Antibody Fv design against a minor tail protein

This site on the minor tail protein combines aliphatic and aromatic patches with loops rich in acidic side chains. A binder has to cover the nonpolar surface while finding partners for the charges and exposed backbone around it. Every structure and binding outcome here comes from a computational prediction, and none has been measured in an assay.

Target, possibly one domain of the protein: MIMINPSNVADFHAAGEGTYWWHDSATDAYLVTDTFDPPTTDSVYLMPWDGPWFAQWGENWAAAADQLNSVIARQEEEPTDG

Starting Fv: VH: QVQLTESGPGLVAPSQSLSITCTVSGFDLRYNAVHWVRQPPGKGLEWLVVIYRLDVTAYNSALKSRLSISKDNSKSQVFLKMNSLQTDDTAMYYCARPPQLQYWGQGTTLTVSS VL: DIELTQSPATLSVTPGDSVSLSCRASQSVRKHLHWYQQKSHESPRLLIKYASELESGIPSRFSGSGSGTDFTLSINSVETEDFGMYFCQQDFSSRFTFGGGTKLEIK

Computed backbone of the complex, before any changes:
């Protein structure tokens, strides 16, 4: 089960504009890249660095992580085709 | 085979609202971003909005007050809504997908005319 | 927002000529600048990613260069199939922008 913690968000924020955020499902690592190329074969794209998105949290990365984790939980409850 | 297909109303009166659907196949909306881009007749491309995997969105700042994006992952559909249409909203509307907008639909034309 | 300015607006050339198209950004986009071709009545087609990386299936007569604010798309020995519109696009910002385009037309 994917679970984002506040330090994952803080590390991505520190990476800066022009970077991309990934989750490696095999290692459960959160990875940041400078281009839209998956850093590993099991990497799944999360989002690009987005200043307005970060700004809404006022460095409350726990709240940001909670919001993202609520979306993940909802998506995992959705029916899949097939 | 990645495919995106736009569908919309074609002709709409000024001041009305638009709803356009992007139906996708060959990939999972839960794990992929979808963008909307428009092109007025004879003019350039204008990026409108994106929805990312975790429902994070980003909007063209000039149009943000009139735009919304949503999706239904189980139906493989992304929805663009635009309020308060004017004649200069007449354009071809595309949905597109990364990387670098490699995949584009064929577009759907919206004409805003009374 | 990051503005992209393309020049010239129109290039009239004879097949066999070599050309260069310019794209300038209002602030640095590092290498996050991509080039698209659009022929009449078609969707845009990605040509070059990250300033200089040729997309799979694109002829080697296309090349790109630049970083920061100044970028160039080059076509060595233009062919008749190359006529159409060319757009640059940045994704350094999560709010993407396109240049206004350069029309490549037959002289």

Numbering is sequential along each chain and follows no antibody scheme. Binder residues carry VH or VL, and residues without a chain label belong to the target.

In the starting model, VH CDR-H2 lies across the V44 to P48 strand and the helical residues W53, L68, V71, I72 and R74. The CDR-H3 prolines meet F36, while VL reaches the loops bearing G18, D34 and D50. This design is the first lead, and each step edits the current lead and is compared with it.

Step 1. VH P98->R is predicted to leave the complex essentially unchanged in stability. The CDR-H3 arginine keeps the proline's contact with F36 and also reaches Y45. Elsewhere, VH R30 gains a salt bridge to E78 and VH R53 meets M1, but the backbone hydrogen bond between VH R53 and Q75 is lost. The gains and the loss may cancel, and the edit is not kept.

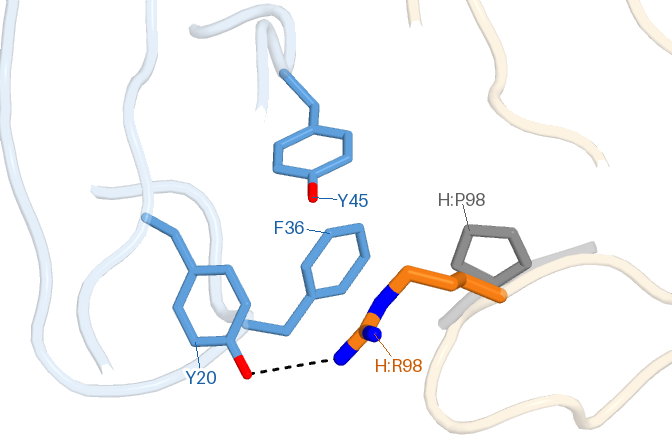
VH P98->R beside Y20, F36 and Y45, with the old side chain gray, the new one orange and target residues blue. In every panel, a dashed line is a polar contact in that particular model; the description keeps to bonds found in a majority of the models.

Step 2. For VL R30->Y, the predicted effect on binding is unfavorable. The CDR-L1 arginine donates a hydrogen bond to the G18 backbone, whereas tyrosine finds no stable partner. New contacts elsewhere do not compensate. A long, positive donor probably suits this loop, with E17 and D34 nearby, better than an aromatic ring does.

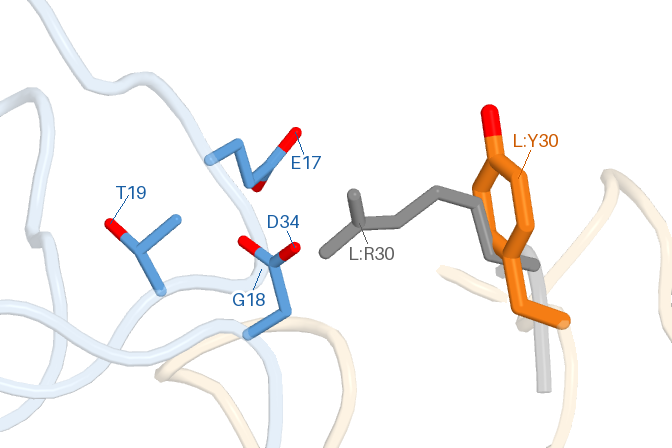
VL R30->Y with target E17, G18, T19 and D34.

Step 3. The VH R30->T/VH D55->A/VH A58->P/VL H32->Y variant shows much poorer predicted binding. It cannot be placed reliably on the target, so its contacts are unknown. The edits remove the VH D55 salt bridge to R74 and the VL H32 imidazole that bonds to the G18 and D34 backbone, while the other two positions only graze the target. Losing those polar anchors is a plausible cause, but no edit is isolated.

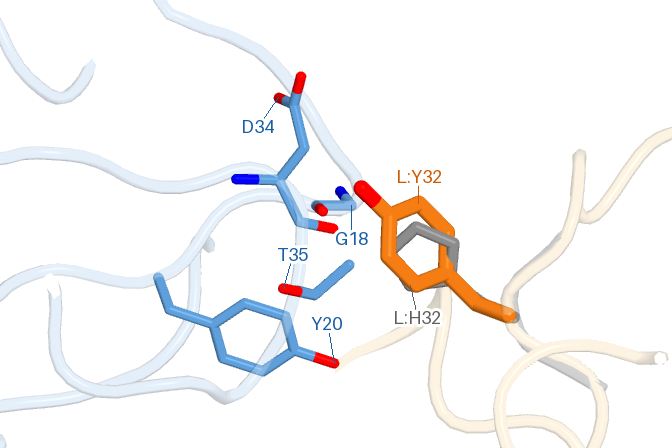
VL H32->Y, with the variant laid onto the earlier design's pose, beside G18, Y20, D34 and T35.

Step 4. With VH D55->G/VH V56->I/VH Q100->S/VL F92->Y, modelled binding appears diminished. Glycine gives up both the R74 salt bridge and the V71 contact. Isoleucine still rests on M47 and W53, serine is as peripheral as glutamine was, and tyrosine stays against E17 and G18, adding a backbone hydrogen bond. The lost charge pair is the likeliest cost, although VL E53 also comes close to the like-charged D37.

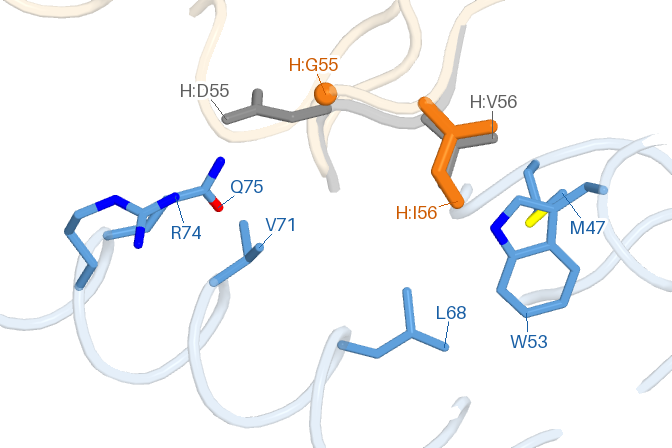
VH V56->I/VH D55->G with M47, W53, L68, V71, R74 and Q75.

Step 5. VH Y31->R is predicted to stabilize the complex. At this CDR-H1 position, tyrosine and arginine both lie against V44. The new contacts are elsewhere: VH R30 bonds to the P79 backbone and VL Y50 settles against F36. Added positive charge may suit an acidic target, but the residue's own contacts do not explain the gain. This variant becomes the current lead.

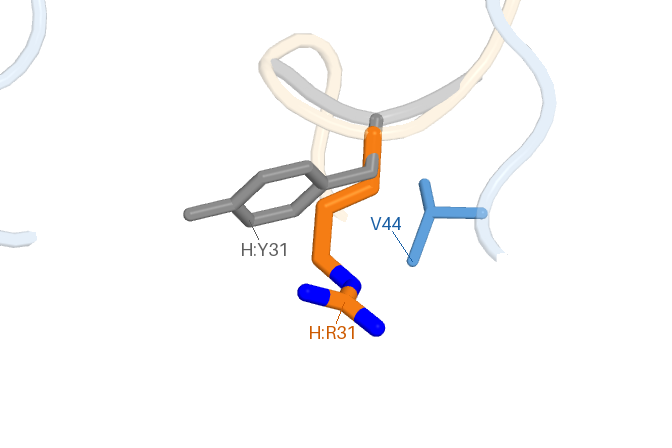
VH Y31->R beside target V44.

Step 6. The computed effect of VH V56->I/VH T57->Y/VL H32->L/VL R95->Y on binding is strongly unfavorable. Leucine still covers G18 and Y20 but cannot make the histidine's hydrogen bonds to the G18 and D34 backbone. VL Y95 loses the arginine's salt bridge to D50 and its contact with P52. VH Y57 finds no lasting partner, while VH I56 extends to L68. Nonpolar contact seems a poor substitute for the polar bonds, though the blame cannot be divided.

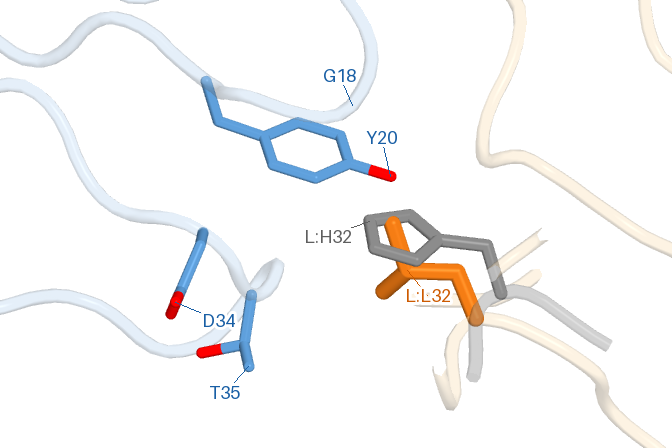
VL H32->L with G18, Y20, D34 and T35.

Step 7. The VH L54->Y/VH T57->Y/VL Y50->E/VL S93->I variant shows far poorer predicted binding, and no dependable model of its complex emerges. In the current lead, VH L54 sits among L46, L68, V71 and I72, where a larger ring with a hydroxyl may not fit. VL Y50->E replaces a ring against T35 and F36 with a negative charge near an acidic loop. The other two positions touch the target only lightly, but any of the edits could contribute.

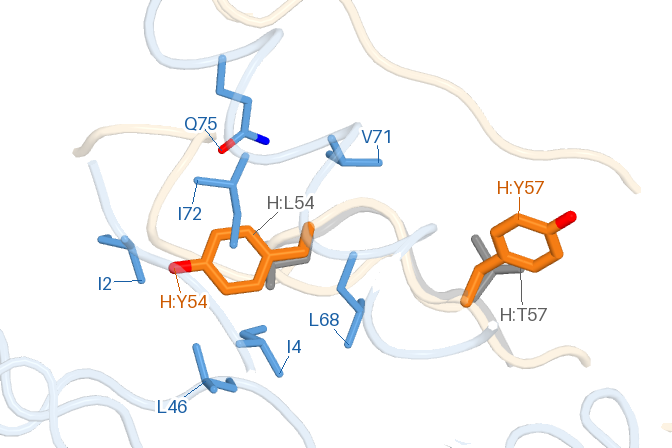
VH L54->Y/VH T57->Y with I2, I4, L46, L68, V71, I72 and Q75.

Step 8. In the presence of VH R53->E/VH P99->E/VL R30->Q/VL F92->R, predicted binding appears diminished. VH E53 trades V44 and L46 for Y45 while keeping the backbone bond to Q75. VH E99 adds Y20 and Y45 to its F36 contact, and VL R92 bonds to the E17 backbone. VL Q30, like tyrosine in step 2, loses the G18 bond. That loss and a more negative net charge may outweigh the added contacts.

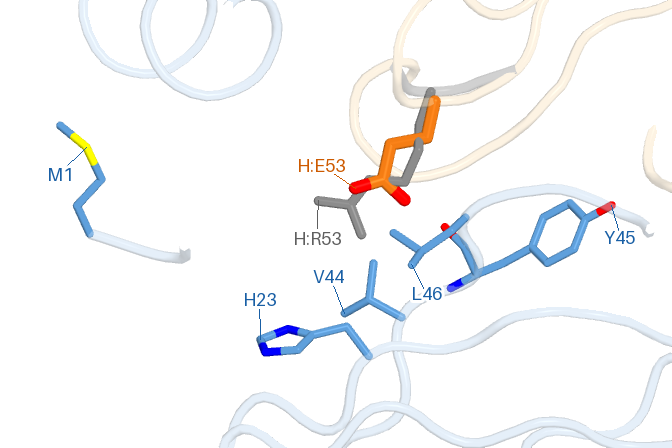
VH R53->E with M1, H23, V44, Y45 and L46.

Step 9. VH P98->W is predicted to destabilize the complex. Tryptophan touches only F36, as proline does. Despite new polar bonds elsewhere, VH R31 leaves V44 and VH Y52 leaves Y45 and M47. Since flexible arginine is tolerated here, the rigid bulk of the indole may be what shifts the neighboring loops. The lead keeps its proline.

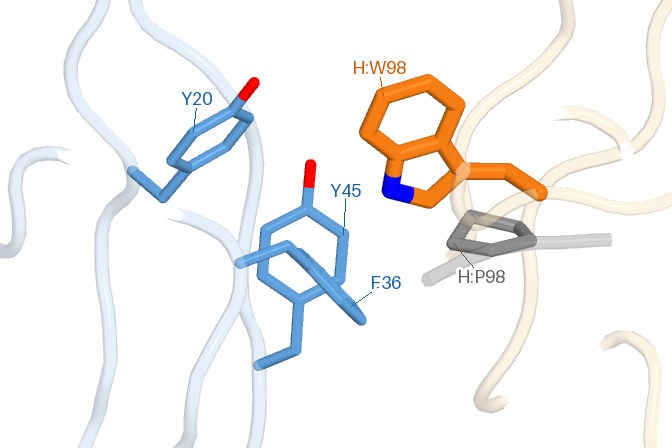
VH P98->W with Y20, F36 and Y45.

Step 10. For VL F92->G, the expected effect on binding is unfavorable. The CDR-L3 phenylalanine lies over E17 and G18, and glycine hardly reaches either. Because G18 has no side chain, it offers flat backbone that a binder side chain can cover. Losing that cover, perhaps along with some loop rigidity, is the probable cost.

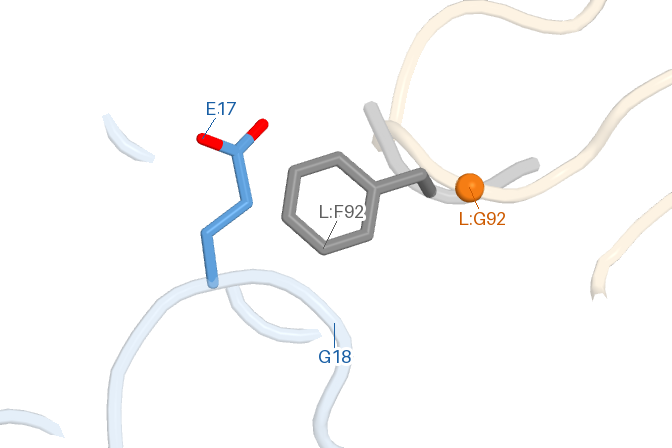
VL F92->G beside E17 and G18.

Step 11. The VH R53->P variant shows better predicted binding. Proline exchanges the arginine's contacts with V44 and L46 for one with Y45 and keeps the backbone hydrogen bond to Q75. Glutamate makes the same exchange in step 8, among other edits, so this shift may not be the whole reason. Proline could also hold CDR-H2 in a suitable conformation. The variant becomes the current lead, now carrying VH R31 and VH P53.

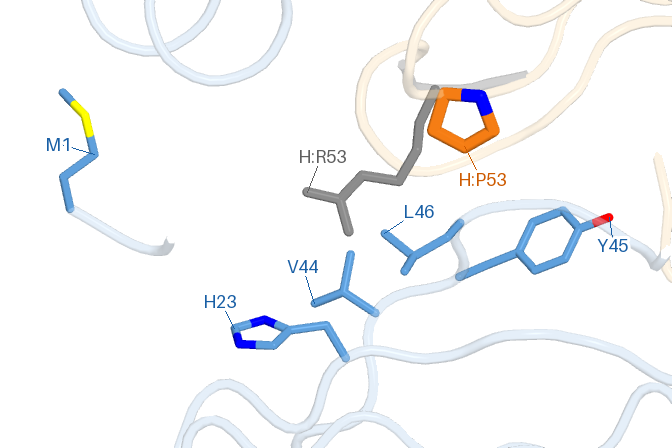
VH R53->P with M1, H23, V44, Y45 and L46.

Step 12. With VL R95->G, modelled binding appears largely unaffected. The CDR-L3 salt bridge to D50 and the contact with P52 both disappear, while VH S74 bonds to the P79 backbone and VL Y50 to Y20. The salt bridge appears dispensable, which makes its loss a weak explanation for step 6. The lead retains arginine.

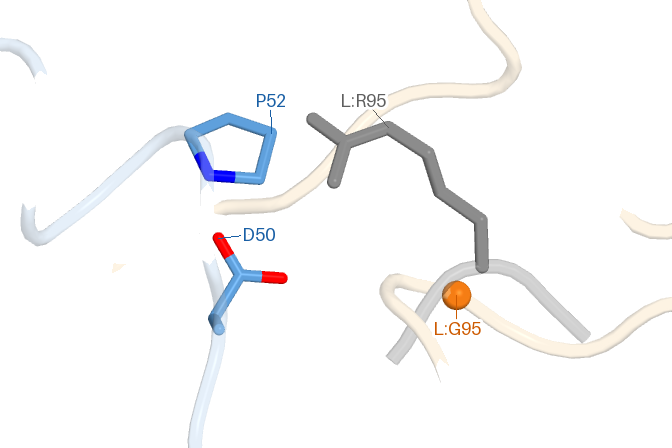
VL R95->G with D50 and P52.

Step 13. VL D91->T is predicted to leave the stability of the complex about the same. This CDR-L3 aspartate bonds to Y20 in the starting model but only brushes it in the current lead, as does threonine. Its charge seems to contribute little, and the edit is not carried forward.

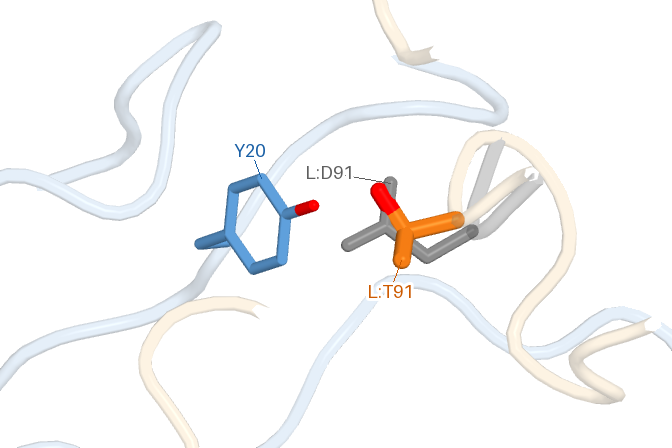
VL D91->T beside Y20.

Step 14. The computed effect of VL F92->L on binding is roughly null. Leucine keeps the E17 contact but loses the packing and backbone bond at G18, and VL R30 also loses its G18 bond. Set against glycine in step 10, this suggests that side-chain bulk matters more than aromaticity. It also cautions against explaining step 2 by one hydrogen bond alone. Phenylalanine stays.

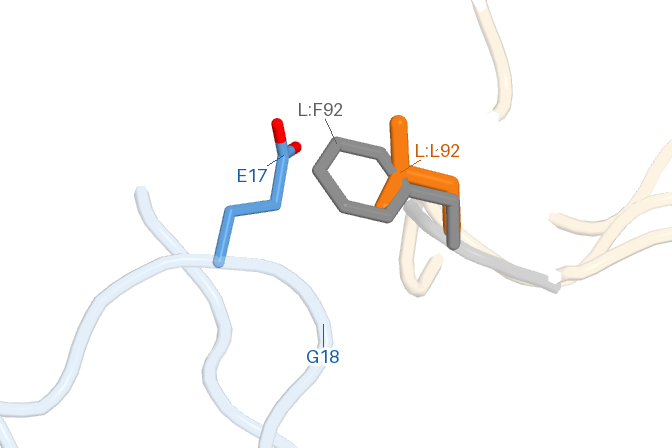
VL F92->L beside E17 and G18.

Step 15. The VL D91->V variant shows essentially unchanged predicted binding. Valine, like aspartate, only skims Y20. Nearby, VL H32 gains contact with G18 and VL Y50 bonds to Y20, while VL F92 loses its backbone bond to G18. Acidic, polar and nonpolar side chains of this size all seem acceptable, and the lead stands.

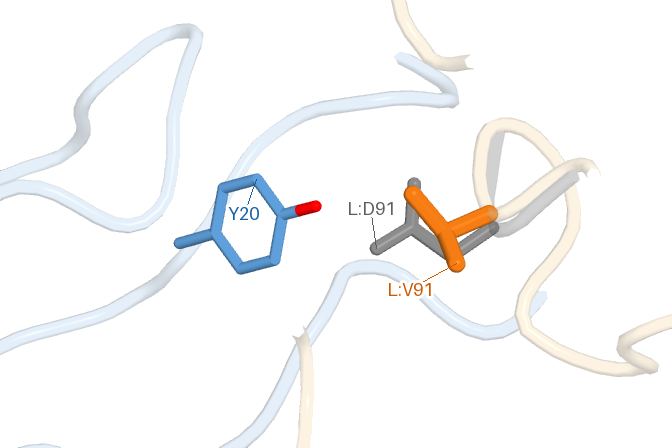
VL D91->V beside Y20.

Step 16. In the presence of VL Y50->V, predicted binding appears about the same. The CDR-L2 tyrosine rests on T35 and bonds to the F36 backbone, and valine does neither. New CDR-H2 contacts with L46 and M1 may offset this. The edit is not kept, but it suggests that losing the ring alone does not account for step 7.

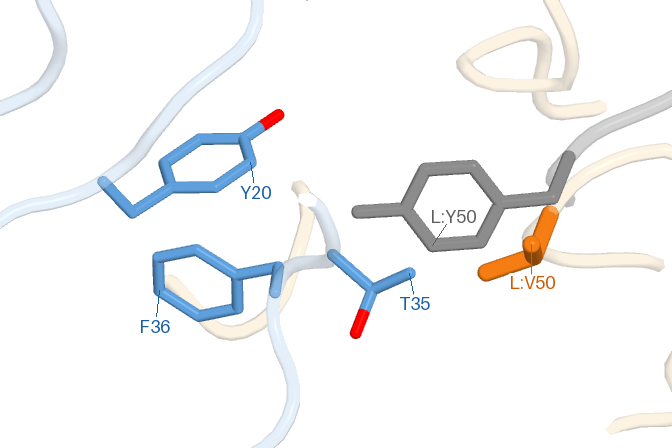
VL Y50->V with Y20, T35 and F36.

Step 17. VH Y52->M is predicted to leave the complex about as stable as before. Methionine preserves the CDR-H2 contacts with M47 and P48 and gives up Y45. A flexible nonpolar chain apparently covers this strand adequately without an aromatic ring. The current lead is unchanged.

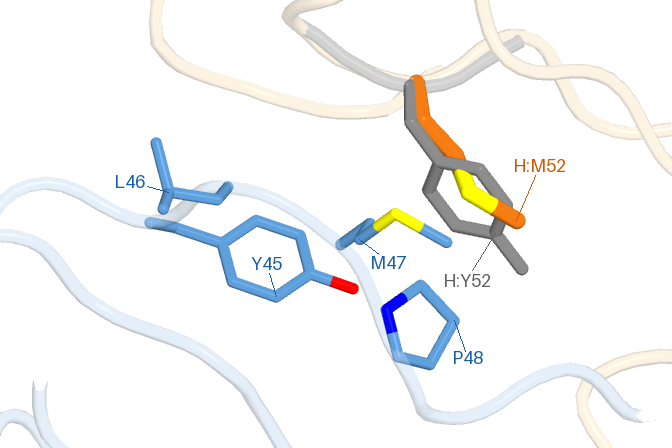
VH Y52->M with Y45, L46, M47 and P48.

Step 18. For VH N32->Y/VH Y52->E/VH D55->E/VL S94->M, the predicted effect on binding is favorable. VH E52 lies against Y45 and P48 and adds a hydrogen bond to Y45, while giving up M47. VH E55 preserves the R74 salt bridge and V71 contact. VL M94 exchanges the serine's hydrogen bond to D50 for packing across P48 and D50. VH position 32 has no stable contact before or after, and VH P98 leaves F36. The new bond and wider cover may both help, but no edit can be credited alone. All four are kept.

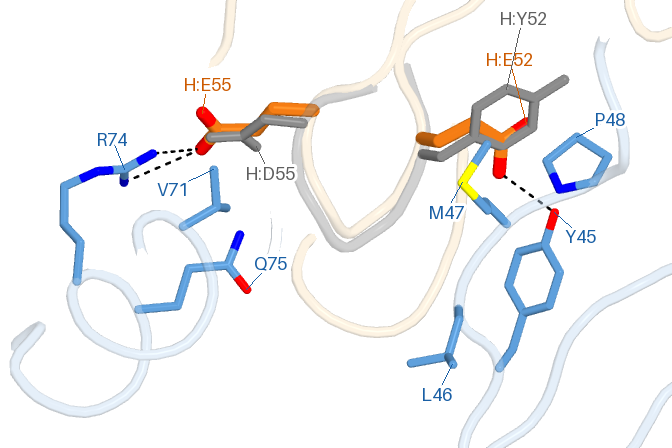
VH Y52->E/VH D55->E with Y45, L46, M47, P48, V71, R74 and Q75.

The step 18 design is the best overall, with a confidently modelled interface and far better predicted binding than the start. It carries VH Y31->R/VH N32->Y/VH Y52->E/VH R53->P/VH D55->E/VL S94->M.

Final Fv: VH: QVQLTESGPGLVAPSQSLSITCTVSGFDLRRYAVHWVRQPPGKGLEWLVVIEPLEVTAYNSALKSRLSISKDNSKSQVFLKMNSLQTDDTAMYYCARPPQLQYWGQGTTLTVSS VL: DIELTQSPATLSVTPGDSVSLSCRASQSVRKHLHWYQQKSHESPRLLIKYASELESGIPSRFSGSGSGTDFTLSINSVETEDFGMYFCQQDFSMRFTFGGGTKLEIK

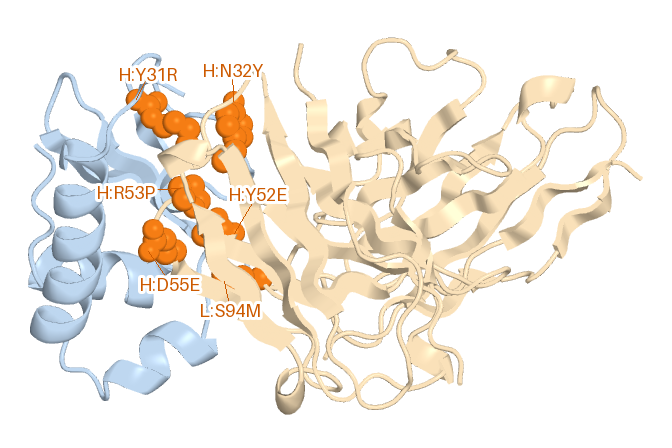
The final complex, with the target pale blue, the binder pale orange and side chains that differ from the start as orange spheres.

The predictions favor an interface built around CDR-H2. VH L54 supplies an aliphatic side chain to L46, L68, V71 and I72, and VH V56 covers M47 and W53, although neither is tested alone. Around them, the best design has proline at VH 53, an acid at VH 55 facing R74 and a hydrogen-bond acceptor at VH 52 facing Y45. Arginine is preferred to tyrosine at VH 31, and VH P99 maintains contact with F36.

At the acidic loops, the models favor hydrogen-bond donors at VL R30 and VL H32, a large nonpolar side chain at VL 92 and possibly methionine at VL 94. VL 50, 91 and 95 each accept substitution with little predicted change. The predictions argue against tryptophan at VH 98, tyrosine at VL 30 and glycine at VL 92. On weaker evidence from combined edits, they also disfavor removing the VH 55 acid, replacing VL H32 and placing tyrosine at VH 54 or VH 57.